# Shaping a minibinder against a C_GCAxxG_C_C family protein

How does a helical binder grip a surface that mixes charged side chains with glycine-rich loops? Charges need suitable partners, while glycine offers little beyond its backbone, and polar groups that give up water need something in return. This is the problem posed by our target, a C_GCAxxG_C_C family protein from Eubacteriales.

Target: MKSIEERVAEIKDKHTRGYNCAQIVLCSYAEELGIDEETLFRISEGFGAGMGGMMQTCGAVTAMFMALGLANSSGDLQACDTKPQTMKKVRELAAEFEKKNGSIVCRELKGIDTGKVLRSCDGCIEDSIRILGEYLLDD

Starting binder, 67 residues: GPRREDLSPAEIATAERRAVGLPALFERYAAAVEREYGSLDSPEGRRMIEIFYIEHDDLIAEAAVLQ

Predicted complex (target, then binder):
């Protein structure tokens, strides 16, 4: 099982291969999520550059939300009974990211309107891997 | 970002390997944009090229440090 530091060390090479930020974060936890990496790669593909390039919610952050669904949901198609607890975890992890970086929105993080970058793309990916890792991994 | 003199020889070699790959990465992406949108010069094509630069800002900055 890879350490958080080993996962962070892989960011730049995966980005160079062509992964987007959502793909890197989600695929980094394929083993823990119990899903093959190709499936995670495909499902997260549309979330790059703030969801389809719309520069809204950061792809690294939305990848955390996808992982929380996989890790936290009962998957009970009849009861549909875990939404409140999953959404609570979404808000908690989003708040951690926002506290560190000042935003969860791609446009704001990249400083498109202000000229001031709050966090680089690889930085957003690193922060999300660490935040998600604290939730998913035991010491 | 880090400057060249702040990097170890191993870090420089790794960064150089990534920088060598950047043109091929862009070419594959631009080809896909052209296939889907018909032209790199359309508003949509230019938007998608802008997105490449946004998504890969760290790789591009790393390559610039090595120049």
């Amino acid at each position: 099982m890879k350490s958080i530091e080993e996962r962070v060390a892989e960011i730049k090479d995966k980005h160079t291969r062509g992964y987007n930020c959502a793909q890197i974060v989600l695929c980094s936890y394929a083993e823990e999520l119990g899903i093959d990496e190709e499936t995670l790669f495909r499902i997260s593909e549309g979330f790059g550059a703030g969801m389809g390039g719309m520069m809204q919610t950061c792809g690294a952050v939305t990848a955390m939300f996808m992982a929380l669904g996989l890790a936290n949901s009962s998957g009970d198609l009849q009861a549909c009974d875990t939404k409140p607890q999953t959404m609570k975890k979404v808000r908690e992890l989003a708040a951690e990211f926002e506290k560190k970086n000042g935003s969860i929105v791609c446009r704001e993080l990249k400083g498109i309107d202000t000229g001031k970058v709050l966090r680089s793309c690889d930085g957003c990916i690193e922060d999300s891997i660490r935040i998600l890792g604290e939730y998913l991994l035991d010491d | 970002g880090p400057r060249r003199e702040d990097l170890s020889p191993a870090e420089i070699a790794t960064a150089e390997r990534r920088a060598v790959g950047l043109p091929a990465l862009f070419e594959r992406y631009a080809a896909a944009v052209e296939r889907e949108y018909g032209s790199l010069d359309s508003p949509e094509g230019r938007r998608m090229i802008e997105i490449f630069y946004i998504e890969h800002d760290d790789l591009i900055a790393e390559a610039a440090v090595l120049q």

All structures and outcomes here are computed predictions, untested by experiment. Every swap is made in the binder, and each variant is compared with the template, the best design so far.

## Along the two binder helices

Q: The starting design has no reliable placement on the target, so its contacts are unknown. What does D57->S do in helix 2?

A: Predicted binding is unchanged. The binder remains unplaced, and the template stays.

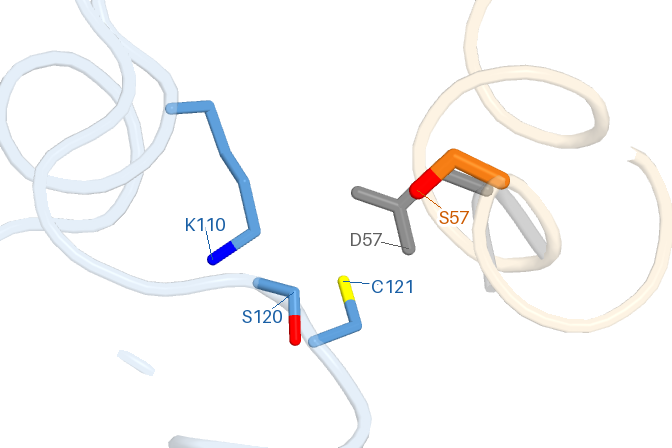
D57->S near target K110, S120 and C121, with the old side chain gray, the new one orange and target residues blue. In every panel, a dashed line is a polar contact in that particular model; the text follows the consensus of the predictions, so the two can differ.

Q: What about E55->Q, which neutralizes another acid in helix 2?

A: It is predicted to be tolerated, without benefit. There is still no dependable pose to interpret.

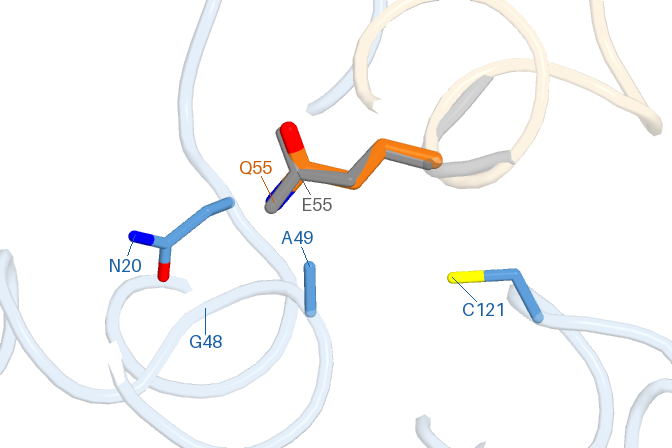
E55->Q near target N20, G48, A49 and C121.

Q: And R18->H, in helix 1?

A: Predicted binding is again unchanged and the placement uncertain, so the swap is left behind.

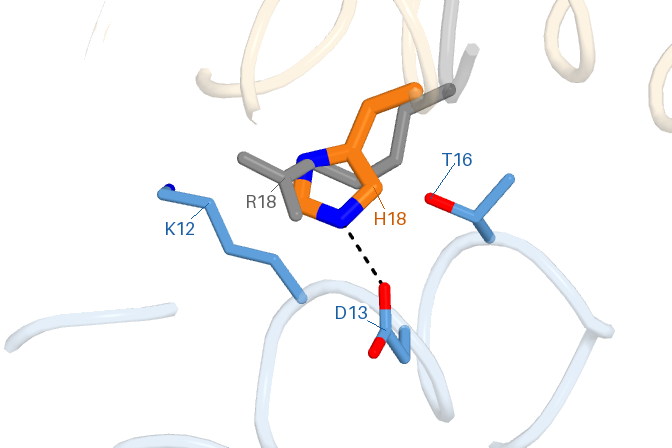
R18->H near target K12, D13 and T16.

Q: What happens when P23->A, in helix 1, accompanies D57->S?

A: Predicted binding is greatly improved, and this variant becomes the template. Neither new residue makes a consistent target contact. Since D57->S alone made no difference, P23->A seems necessary, alone or in partnership. Alanine restores the backbone NH that proline lacks, which may steady the helix.

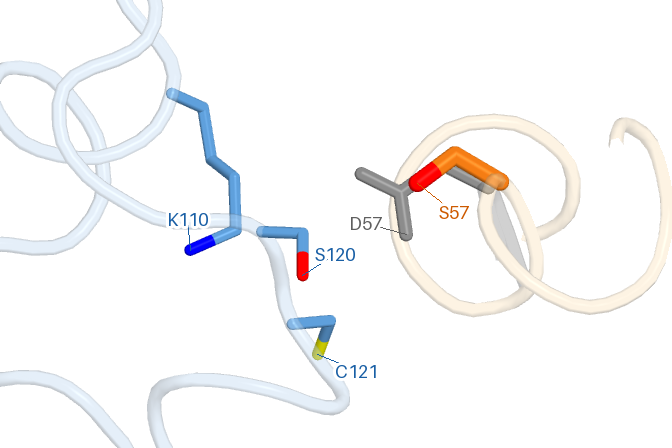
D57->S near target K110, S120 and C121.

## Charged side chains at the interface

Q: Binder R17, in helix 1, forms a salt bridge with target D13. How does R17->L fare?

A: The swap is predicted to be severely damaging. The binder loses its defined pose, plausibly because leucine cannot pair with the carboxylate.

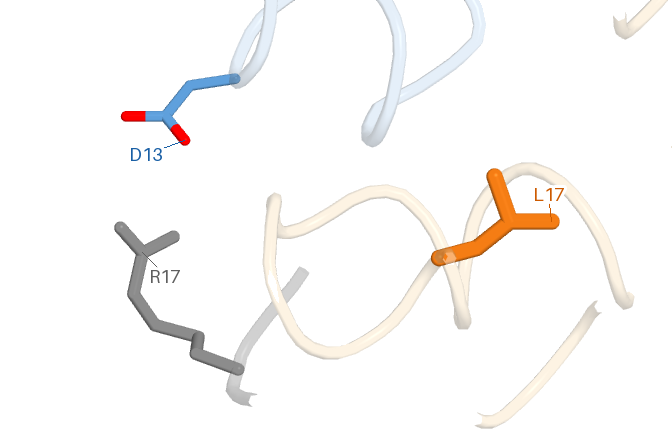
R17->L, laid onto the template's pose, near target D13.

Q: Binder E55 lies against target A49 and hydrogen-bonds to its backbone. What if E55->D is combined with R17->E, at that same salt bridge?

A: Predicted binding is sharply reduced. Binder E17 finds no lasting partner, and D55 only grazes target H15, A49 and C121. Charge reversal, shorter reach or both could be responsible.

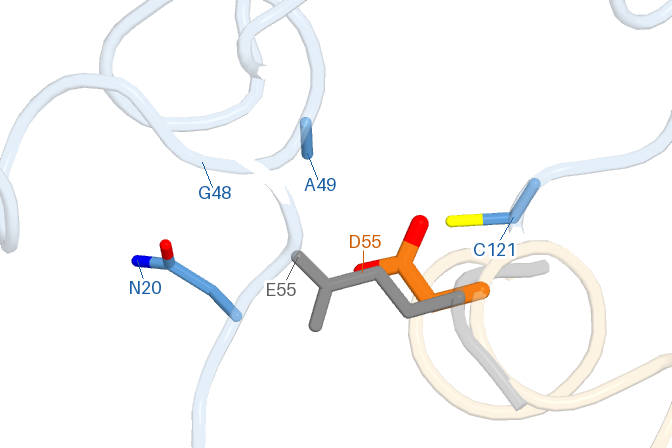
E55->D near target N20, G48, A49 and C121.

Q: In helix 2, D58 hydrogen-bonds to target S120 and the backbone of D122, resting against D122 despite their like charges. Binder E62 just brushes target K12. What follows from D58->M with E62->W?

A: The pair is predicted to be highly damaging, and no reliable pose survives. Lost hydrogen bonds or added bulk might explain it, but the swaps cannot be separated.

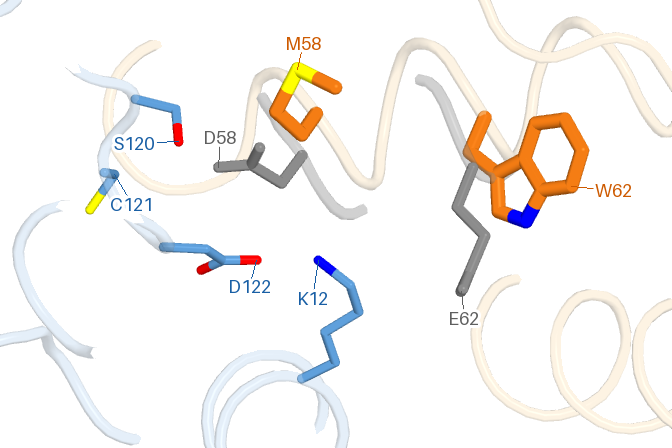
D58->M and E62->W near target K12, S120, C121 and D122.

## Around target H15 and T16

Q: Binder L25, in helix 1, rests against target G18. What does the polar swap L25->N bring?

A: Predicted binding is improved, and the swap is carried forward. N25 hydrogen-bonds to the backbone of target H15 and T16. Binder R28 gains a bond to the backbone of target R17, and binder E55 meets target C121, though binder D58 loses its bond to target D122. An amide probably suits these exposed backbone groups better than a hydrocarbon does.

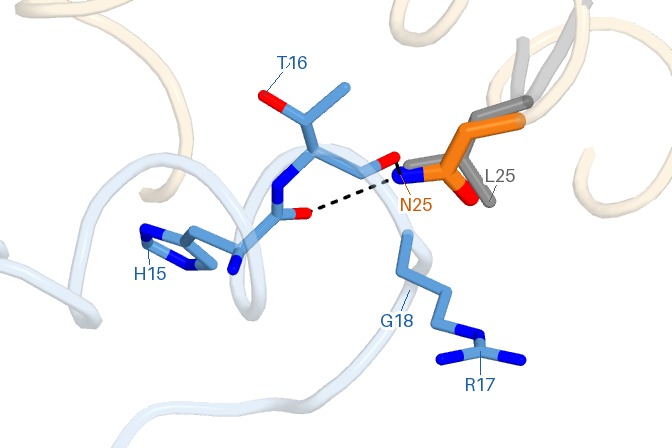
L25->N near target H15, T16, R17 and G18.

Q: Binder L59, in helix 2, leans on target K12, H15 and T16. What comes of L59->P?

A: It is predicted to be advantageous and joins the template. P59 keeps contact with target H15 and T16. Binder I54 now meets target A49 and bonds through its backbone to target K110, while binder N25 reaches target R17. In exchange, N25 loses its bond to target H15, and binder E55 gives up its bond to target A49 and its contact with C121. Proline often disturbs helices, but here its compact ring may help the neighbors settle differently.

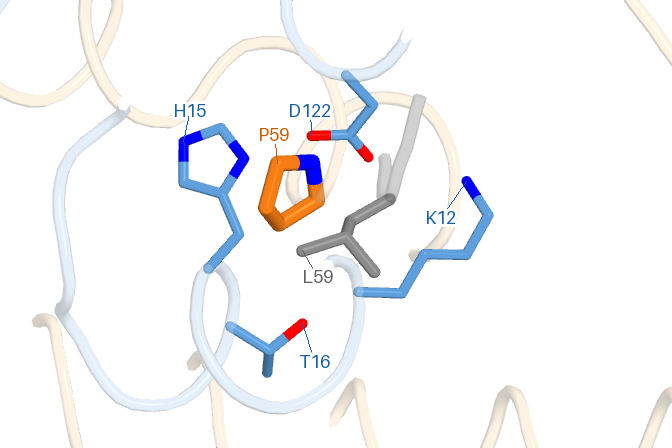
L59->P near target K12, H15, T16 and D122.

## Helix 2 and the neighboring face of helix 1

Q: In this template, binder D58 touches target C121 and D122 and again bonds to the D122 backbone, with the two acids close together. What does D58->R do?

A: Predicted binding is greatly reduced, and the pose becomes uncertain. Opposite charges look attractive on paper, but the short aspartate's fit and ability to accept a hydrogen bond probably matter more.

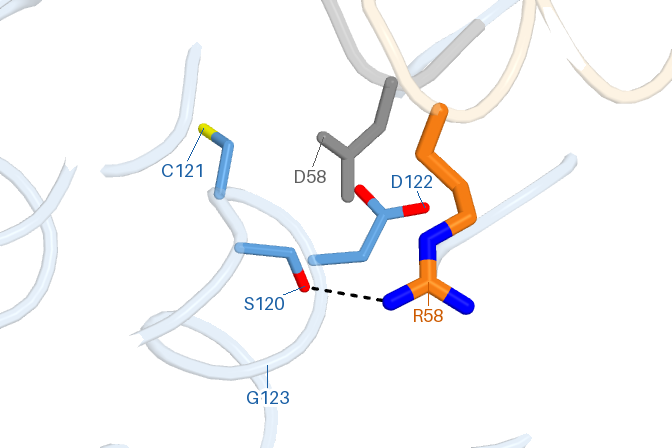
D58->R near target S120, C121, D122 and G123.

Q: Binder I54 nestles against target A49, M55 and K110, and binder P59 against target H15 and T16. How do I54->K and P59->G fare together?

A: They are predicted to be very damaging. K54 touches target M55, K110 and I112 but leaves A49, and G59 scarcely reaches target T16. Binder L22 gains contact with target T16, while binder E55 loses target N20 and G48. A positive charge beside target K110 and the missing ring are both suspects.

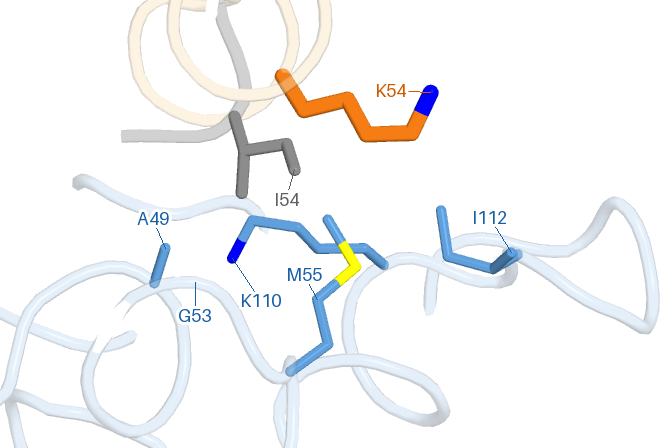
I54->K near target A49, G53, M55, K110 and I112.

Q: Binder G21, in helix 1, lightly touches target T16. Binder H56 lies against target H15 and bonds to its backbone. What about G21->R with H56->N?

A: Predicted binding is reduced. R21 bonds to the backbone of target D13 and contacts T16 and R17, and binder R18 also meets target T16. However, N56 hardly reaches target H15, and binder E55 fits less closely against target N20. The losses may outweigh the gains, though neither swap is isolated.

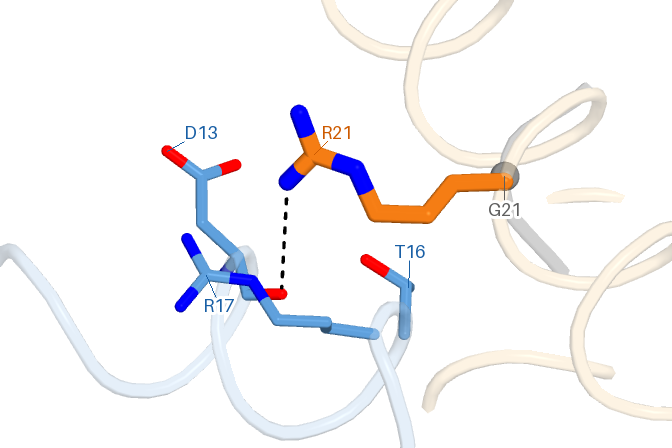
G21->R near target D13, T16 and R17.

Q: Binder I51 covers target G53. Binder E55 hydrogen-bonds to target N20 and, through its own backbone, to H15, and lies along N20, G48 and A49. What results from I51->A and E55->D?

A: Shortening both is predicted to be strongly damaging. A51 only skims target A49 and G53. D55 keeps the bond to target H15 and still touches N20, but loses the N20 hydrogen bond and the G48 and A49 contacts. Binder R18 picks up target T16. Reaching this loop probably takes longer side chains.

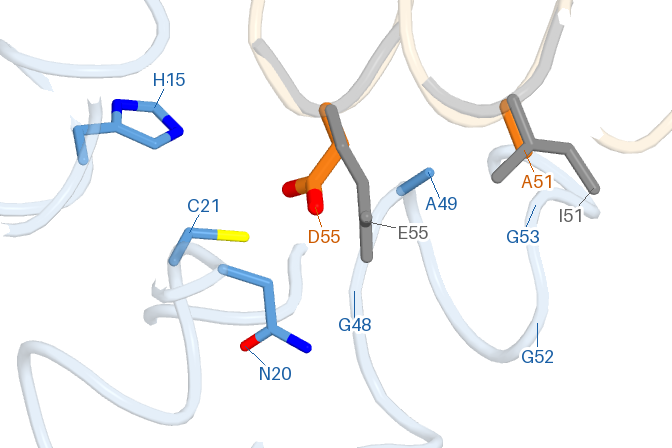
I51->A and E55->D near target H15, N20, G48, A49 and G53.

Q: Binder R18 lies against target K12 and forms a salt bridge with D13, while binder R47, in helix 2, has only glancing contact with target G53. What do R18->K and R47->Y yield?

A: Predicted binding is much reduced, with no trustworthy pose. Lysine keeps the charge but may not reproduce arginine's geometry, and the tyrosine could equally be at fault.

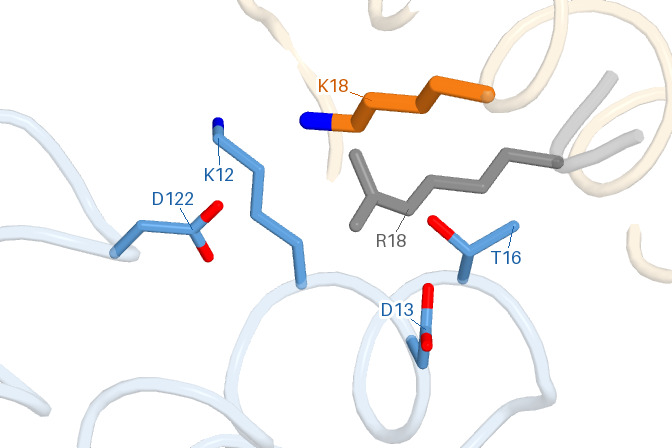
R18->K near target K12, D13, T16 and D122.

Q: Binder E55 bonds to target N20 and H15, and binder P59 sits against target H15 and T16. What is the effect of E55->I with P59->A?

A: The combination is predicted to be heavily damaging. I55 contacts target A49 and C121 without either hydrogen bond, and A59 only brushes target T16. Binder N25 gains contact with target T16, but binder I54 loses target A49, and both I54 and S57 lose their bonds to target K110. Either swap may unseat this stretch of helix.

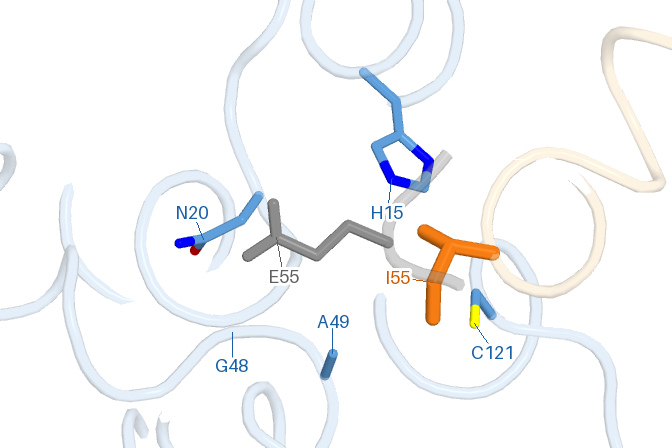
E55->I near target H15, N20, G48, A49 and C121.

Q: Binder H56 both touches target H15 and bonds to its backbone. What does H56->L do alone?

A: Predicted binding is greatly reduced. Leucine keeps the contact but cannot make the bond. Binder E55 trades its bond to target N20 for one to the A49 backbone, and binder I54 loses target A49 and its bond to K110. Together with the asparagine variant, this suggests that histidine supplies both the polarity and the reach needed here.

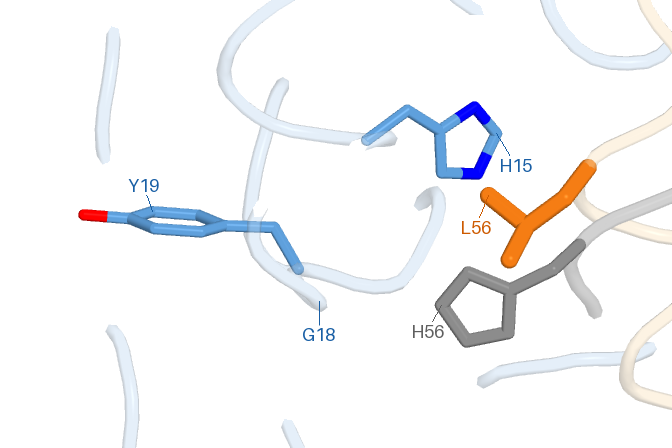
H56->L near target H15, G18 and Y19.

Q: Binder L22, in helix 1, makes marginal contact with target T16. What does L22->I change?

A: It is predicted to be tolerated. Binder I22 and R18 both settle against target T16, yet the added contact brings no clear gain, and the template stays.

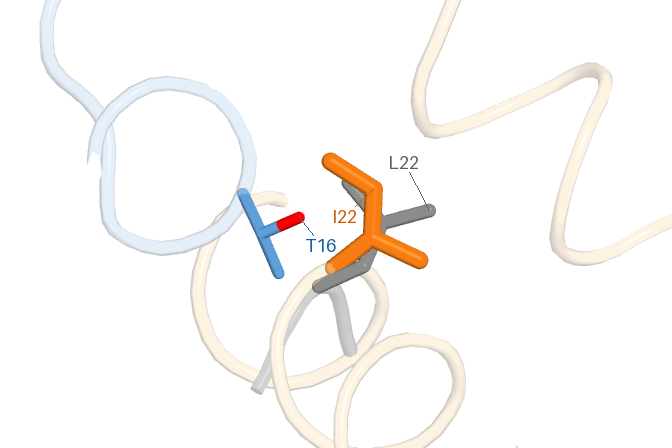
L22->I near target T16.

Q: What happens with P59->R, replacing the ring that rests on target H15 and T16?

A: Predicted binding is reduced. R59 keeps those contacts and forms a salt bridge with target D122, but also presses against the positive target K12. Binder E55 loses its bond to target N20, and binder S57 its bond to target K110. Repulsion and a disturbed local fit probably cost more than the bridge returns.

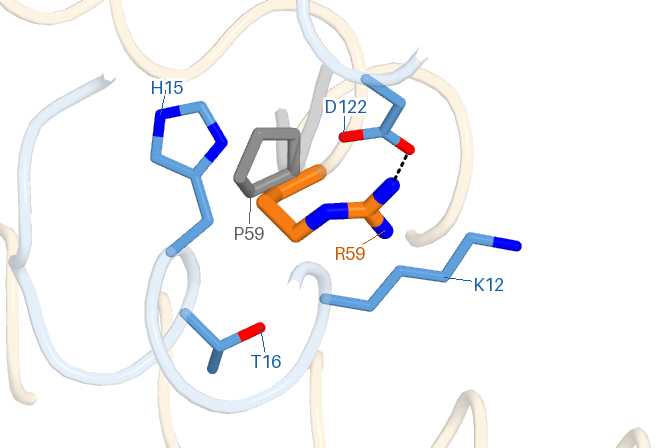
P59->R near target K12, H15, T16 and D122.

## The whole interface

The best design carries P23->A, L25->N, D57->S and L59->P. Its predicted binding is greatly improved over the start, and its interface is modelled with confidence.

Final binder: GPRREDLSPAEIATAERRAVGLAANFERYAAAVEREYGSLDSPEGRRMIEIFYIEHSDPIAEAAVLQ

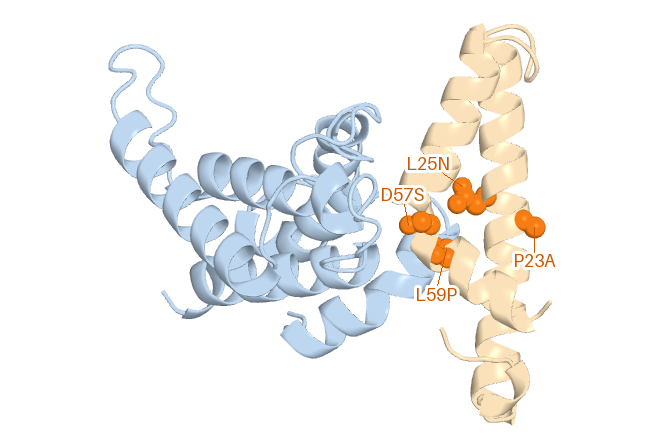
The final complex, with the target pale blue, the binder pale orange and side chains that differ from the start as orange spheres.

What does this target want? In helix 1, the predictions favor arginines at binder positions 17 and 18 facing target D13, with N25 and R28 bonding to the backbone of target T16 and R17. Behind these contacts, they favor alanine at 23, at least alongside S57.

In helix 2, they favor nonpolar I51 and I54 against target G53, A49 and M55, and a glutamate at 55 long enough to bond to target N20. Binder H56 engages the backbone of target H15, a small polar S57 meets target K110, and D58 bonds to the backbone of target D122. A compact proline at 59 fits against target H15 and T16.

The predictions argue against leucine at binder positions 17 or 56, and against arginine at 58 or 59 as a partner for target D122. They also discourage shortening 51 and 55, although that evidence comes from paired swaps. Above all, they favor preserving the connected hydrogen bonds and close fit of binder residues 54 to 59 over adding an isolated contact.